Engineer: The target is an ATP-binding protein from Finegoldia, with this sequence: MYMFKRQFVSDRTIATKNIHTMLRLLRKVVPDDELLYDIRLITNELIFNGLEHGNQFDINKKITFKIKLNDDSIKICVQDEGTGIDYCSNSYFNNDIYVRGRGLFIVSKLADELKIKENCVEAKLLVRPN

The starting minibinder is: HKKTDEEWRKIILEQKPEVKKMLEEFFEKLLSGEDLTEEEIEEIYSKLGDPEEYANKALQFGDELGDTDLIEIGALIQLILSMIKMQKKREAQ

A model of the two together, with the target as the first chain:
């Protein structure tokens, strides 16, 4: 069981370097290329969703990025400092979620579980034992 | 008292090649399925002092300087500490 936690400012370059470095190390721990590819897609979508829609690239706001590896699962958690998911009236519900949640829709298709609590999104991937 | 950021930066930058090498060797050993010895664990603490704070500062300075080696050092420390914690848990059972 591994745990990695990183907090960084809402800058595109800093986020990209942290994502790249973490995925390079995870490749040594996660030998399944298809799983690693899904982790890469989910991580990019979650972090850039937080940067763009949550923090709006405000350098004074931070992204908290966590990865937890268990024997049977991988959890990817991203937290921003925004106002959370905007649940407007029913008249805006589908449009707002569809436009703002395009990356979350992709994550929901790739992840085995997706949990959203306020400013925090957690994606869970099940790991198949050999 | 706690070290200042300037004191941490000097230590971390001076030790960067040596610490990176040590962390990479221990990480490869752990990936091969071998546990670290008590002497190896003590070496990590002796070299880093407070490994959690060392990792946090390396990540911070890596971001500030654009130094991906420092980001990797911070990430490696966190991963190795997690693996040591699991090793200790198994040994206590």
């Amino acid at each position: 069981m591994y745990m990695f936690k990183r907090q960084f400012v809402s800058d595109r370059t800093i986020a990209t370097k942290n994502i790249h470095t973490m995925l390079r190390l995870l490749r040594k721990v996660v030998p399944d290329d298809e799983l690693l590819y899904d982790i890469r897609l989910i991580t990019n979508e979650l972090i850039f969703n937080g940067l763009e829609h949550g923090n709006q690239f405000d350098i004074n706001k931070k992204i908290t990025f966590k990865i937890k590896l268990n024997d049977d699962s991988i959890k990817i958690c991203v937290q921003d400092e925004g106002t959370g998911i905007d649940y407007c009236s029913n008249s805006y519900f589908n449009n707002d979620i569809y436009v703002r949640g395009r990356g979350l829709f992709i994550v929901s298709k790739l992840a085995d579980e997706l949990k959203i609590k306020e400013n925090c999104v957690e994606a869970k991937l099940l790991v198949r034992p050999n | 008292h706690k070290k200042t950021d300037e004191e941490w930066r000097k230590i971390i930058l001076e030790q960067k090649p040596e610490v990176k090498k040590m962390l990479e060797e221990f990480f490869e050993k752990l990936l091969s399925g071998e546990d670290l010895t008590e002497e190896e664990i003590e070496e990590i603490y002796s070299k880093l002092g407070d490994p959690e704070e060392y990792a946090n500062k390396a990540l911070q300075f890596g971001d500030e300087l654009g130094d991906t080696d420092l980001i990797e050092i911070g990430a490696l420390i966190q991963l190795i500490l997690s693996m040591i914690k699991m090793q200790k848990k198994r040994e206590a059972q």

Analyst: Every structure and outcome here is a computed prediction, not a measurement.

Engineer: What is the expected affinity change for the binder's F27Q/I71E/M86W variant?

Analyst: A decrease. Originally, Phe27 rests against the target's Lys28 and Val29, Ile71 against its Thr21, and Met86 against its Met1. The variant has no reliable placement. Making two hydrophobic contacts polar may hurt, but the mutations can't be judged separately.

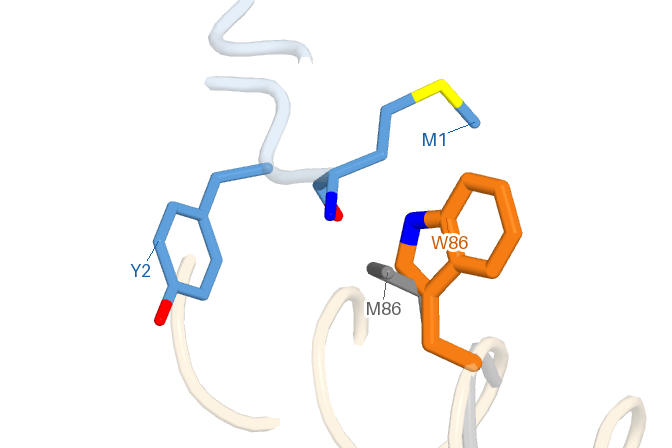
M86W near target Met1 and Tyr2, with the old side chain gray, the new one orange and target residues blue. Each close-up shows one of several predicted models, with close polar atoms joined by dashes; some don't hold up in repeat predictions, and the text doesn't count them.

Engineer: Back on the starting design, could F27L/D63S weaken the interaction?

Analyst: Yes, weakening is predicted. Asp63 forms a salt bridge with target Arg6, hydrogen-bonds to its Asn18 and touches its Ile14. The new contacts are uncertain, but serine lacks the charge for that bridge, and leucine offers less surface than Phe27.

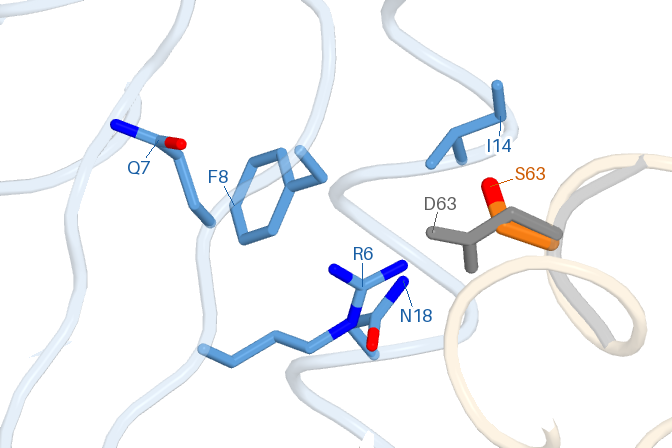
D63S beside target Arg6, Ile14 and Asn18.

Engineer: Would T68D/E72D make a stronger or a weaker candidate?

Analyst: Weaker, by prediction. Thr68 lies against target Lys17, while Glu72 pairs with target Arg24 and touches its Leu25. No dependable arrangement emerges. Asp72 keeps the charge, so its shorter reach may matter, or Asp68 may be responsible.

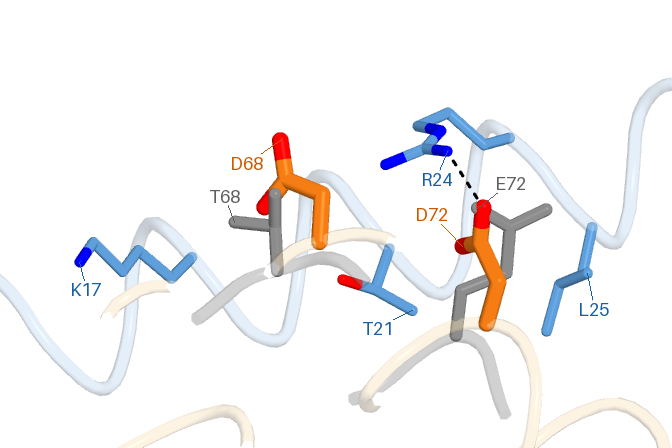
T68D/E72D with target Lys17, Thr21, Arg24 and Leu25.

Engineer: How is affinity expected to change with D63W/G66W/A75I?

Analyst: It falls. Asp63 gives up the charge that pairs with target Arg6. Gly66, in a loop, only grazes target Lys17, and Ala75 meets target Phe4. Three larger side chains might crowd the interface, though where they sit is unresolved.

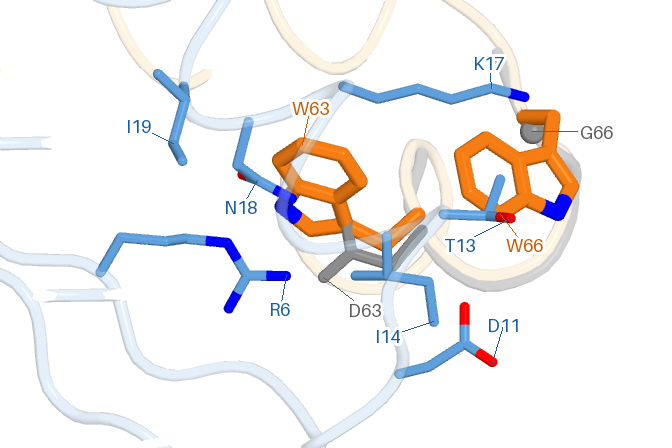
D63W/G66W near target Arg6, Ile14, Lys17 and Asn18.

Engineer: Could D63Q/S82F loosen binding?

Analyst: Yes, that is the prediction. Glutamine can't reproduce Asp63's salt bridge. Ser82 sits against target Tyr2 and hydrogen-bonds to the backbone of target Met3, which a phenylalanine side chain cannot do. Without a trustworthy complex, either explanation remains possible.

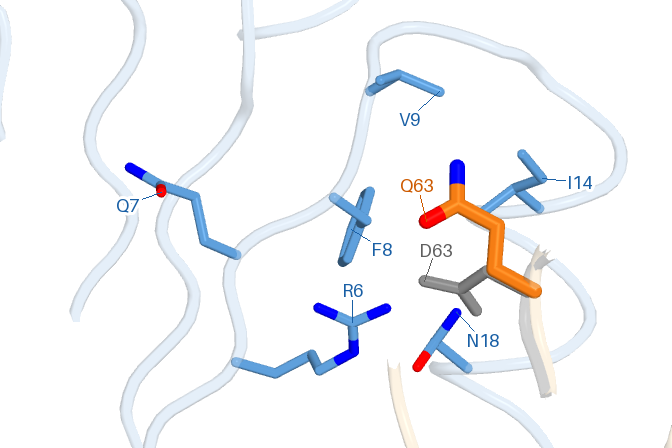
D63Q beside target Arg6, Ile14 and Asn18.

Engineer: Is A75I/L76E/Q78I a stronger or a weaker candidate?

Analyst: Weaker, as modelled, with no settled position on the target. Ala75 and Leu76 touch the target's Phe4 and Leu25 respectively, and Gln78 hydrogen-bonds to its Lys5 backbone. Putting a charge against leucine and removing that hydrogen-bonding group could both be costly.

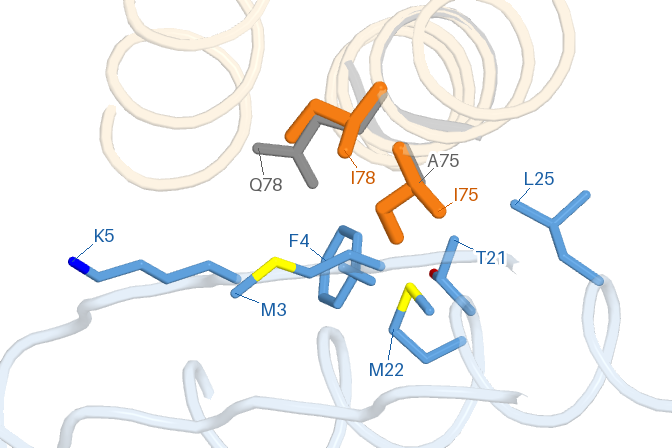
A75I/Q78I with target Phe4, Lys5 and Leu25.

Engineer: What affinity change is expected from D63M/I71L/A75L?

Analyst: A decrease. This step removes the acid facing target Arg6 and reshapes the side chains facing its Thr21 and Phe4. The new contacts are unclear, but added hydrophobicity doesn't appear to compensate.

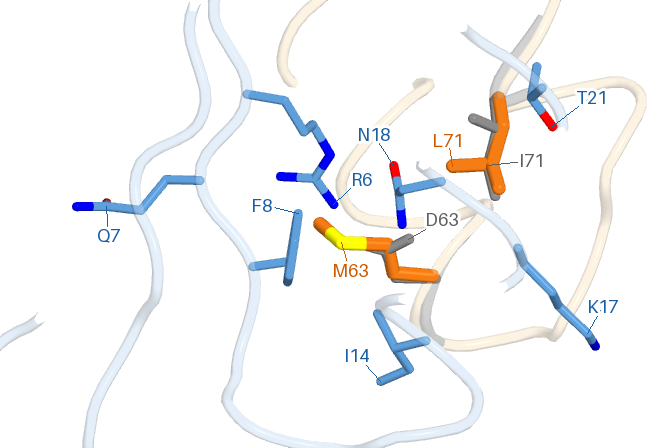
D63M/I71L near target Arg6, Asn18 and Thr21.

Engineer: Could A75Y alone weaken the interaction?

Analyst: Yes, it is predicted to, so the starting design stays. A large ring with a polar hydroxyl replaces the methyl touching target Phe4. The variant can't be placed reliably, so contacts don't explain the loss.

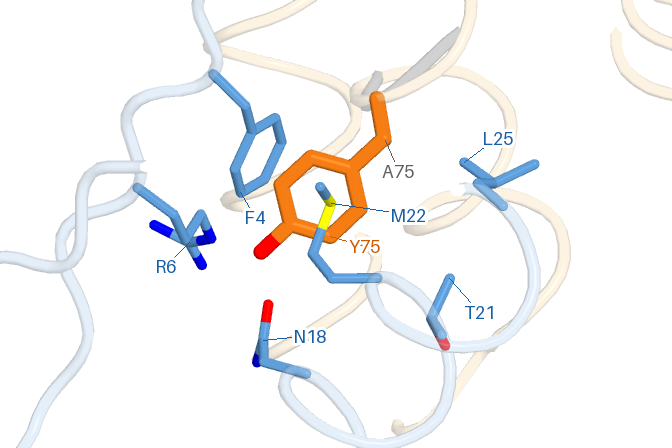
A75Y among target Phe4, Arg6, Asn18 and Met22.

Engineer: Would A75F be stronger or weaker?

Analyst: Much stronger, the prediction says, and it becomes the best design so far. Where Ala75, on helix 4, reaches only target Phe4, Phe75 spans the target's strand residues Phe4 and Arg6 and helix residues Asn18 and Met22. Filling that space apparently outweighs losing Glu28's salt bridge to target Lys28 and Leu79's contact with target Leu25. Tyrosine differs only by its hydroxyl, which suggests that group is too bulky or too polar here.

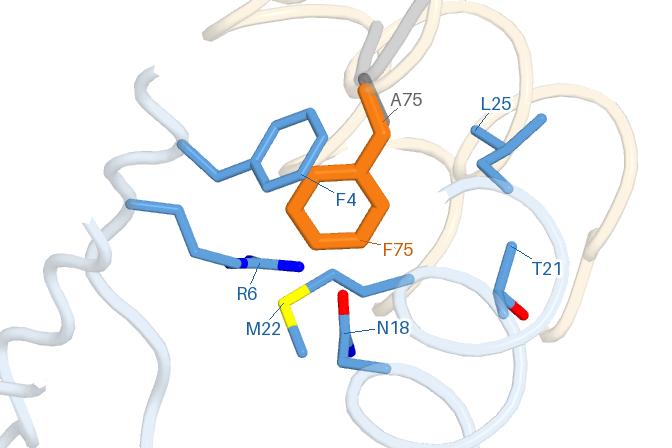
A75F among target Phe4, Arg6, Asn18 and Met22.

Engineer: With A75F kept, what is the expected affinity change for M86R?

Analyst: A large decrease, so it is dropped. Met86 lies against target Met1, whereas the arginine variant has no clear binding mode. A positive charge may be unwelcome near the target's amino terminus.

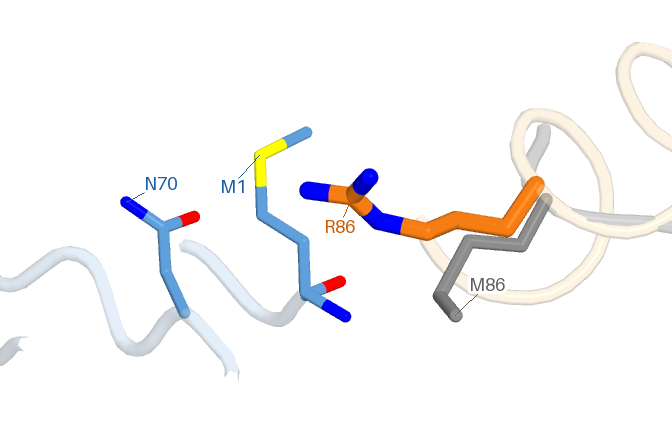
M86R near target Met1 and Asn70.

Engineer: Could L59G/M86E weaken the interaction?

Analyst: Unlikely; it is predicted to strengthen it greatly, and both mutations join A75F. On helix 3, Leu59's packing against target Arg6 gives way to a hydrogen bond from the Gly59 backbone. Glu86 keeps the contact with target Met1. Glycine may make room for that arginine, and an acid may suit the amino terminus, but neither effect is isolated.

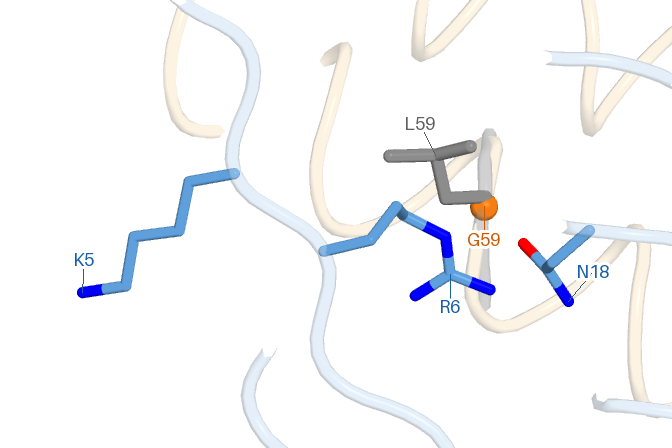
L59G beside target Lys5, Arg6 and Asn18.

Engineer: Does adding E72W make a stronger or a weaker candidate?

Analyst: Far weaker, as computed, so Glu72 stays. It touches the target's Thr21 and Leu25 and forms a salt bridge with its Arg24. The tryptophan variant has no convincing placement, plausibly because it loses the charge pair, adds bulk, or both.

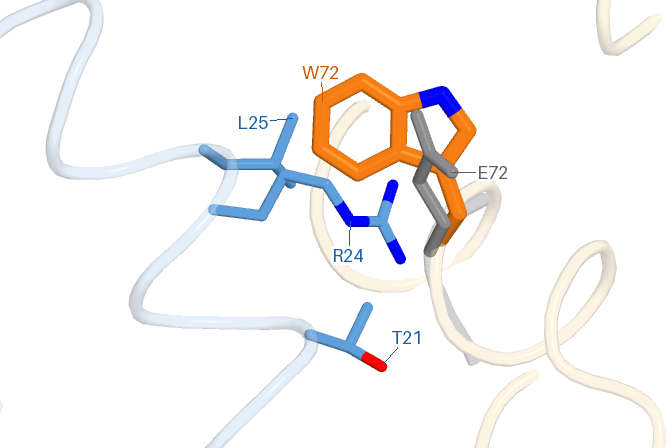
E72W with target Thr21, Arg24 and Leu25.

Engineer: What is L30F/T68P/E91R expected to do to affinity?

Analyst: Increase it, making this the best design so far. Leu30, on helix 1, has no consistent contact, but Phe30 reaches the target's Tyr2, Val29 and Leu69. Position 68 goes from brushing the target's Lys17 and Thr21 to brushing its Thr21 and Arg24, and position 91 makes no lasting contact either way.

Elsewhere, binder Phe27, Leu31 and Phe75 gain target Leu25, Val29 and Lys5 respectively. Glu72 loses target Thr21, Leu79 loses target Tyr2, and Gln78 loses its hydrogen bond to target Lys5. The new ring's hydrophobic packing is a plausible cause, but the three mutations come together.

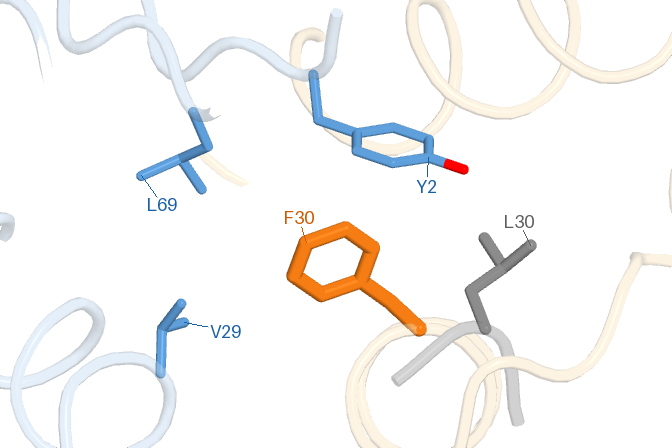
L30F near target Tyr2, Val29 and Leu69.

Engineer: From there, could F27L/I71E/S82M weaken binding?

Analyst: Yes, the predicted loss is large, and the bound arrangement is uncertain. Phe27 covers the target's Leu25, Lys28 and Val29, Ile71 meets its Asn18 and Thr21, and Ser82 bonds to its Met3 backbone. Removing the ring, introducing a charge or losing the hydroxyl could each contribute. None is kept.

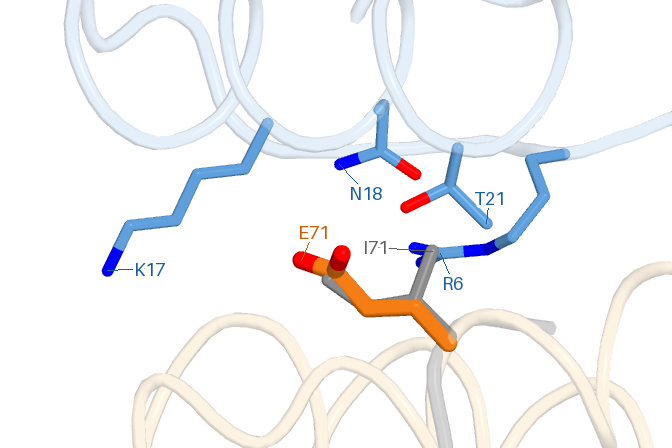
I71E beside target Arg6, Lys17, Asn18 and Thr21.

Engineer: Would F27M/F30R/Q78A be stronger or weaker?

Analyst: Much weaker in the prediction, so it is set aside. Met27 only skims the target's Lys28 and Val29, Arg30 loses Phe30's hydrophobic partners, and Ala78 hardly reaches target Lys5, which Gln78 rests against. Binder Leu31, Phe75 and Glu86 also lose target Lys28, Thr21 and Tyr2 respectively, suggesting a general loosening.

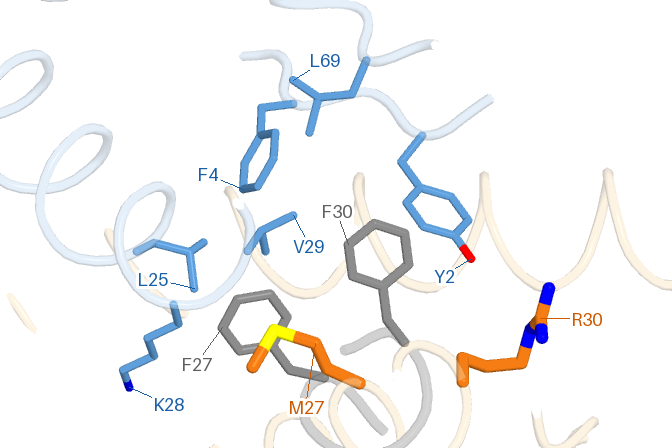
F27M/F30R with target Tyr2, Leu25, Lys28, Val29 and Leu69.

Engineer: What is the expected affinity change for I71S?

Analyst: A decrease. Ile71 sits against the target's Asn18 and Thr21, while Ser71 instead hydrogen-bonds to target Arg6 through both backbone and side chain. Phe27 also loses target Leu25, and Phe30 loses target Leu69. The new bonds apparently don't repay the lost packing.

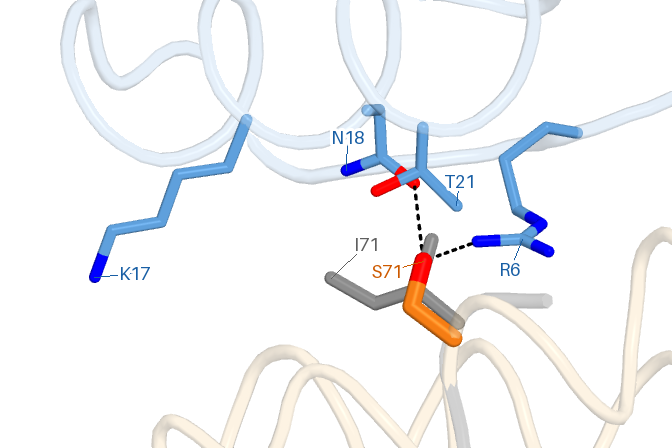
I71S beside target Arg6, Lys17, Asn18 and Thr21.

Engineer: Which design is best overall?

Analyst: The one carrying L30F/L59G/T68P/A75F/M86E/E91R, predicted to be far better than the start, with a confidently modelled interface: HKKTDEEWRKIILEQKPEVKKMLEEFFEKFLSGEDLTEEEIEEIYSKLGDPEEYANKAGQFGDELGDPDLIEIGFLIQLILSMIKEQKKRRAQ

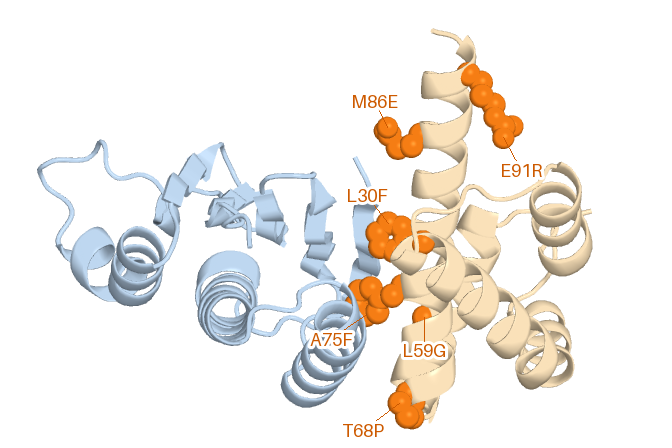
The final complex, with the target pale blue, the binder pale orange and side chains that differ from the start as orange spheres.

Engineer: What does this target want from a binder?

Analyst: The predictions favor phenylalanine at binder position 75, between the target's strand and helix, which is the only gain traced to a single mutation. They also favor hydrophobic support: Phe27, Phe30 and Leu31 around target Val29, Ile71 against target Thr21, Leu76 against target Leu25, and Leu79 and Met83 against the target's Phe4 and Tyr2.

Around that core, the favored design keeps the acids Asp63 and Glu72 for the target's Arg6 and Arg24, and uses Ser82 and Glu86 to hydrogen-bond to the target's backbone. Gly59 is favored together with Glu86.

The clearest things to avoid are tyrosine at 75, arginine at 86, tryptophan at 72 and serine at 71. Replacing Phe27, Phe30, Asp63, Gln78 or Ser82 also looks unfavorable, though that evidence comes only from combined mutations.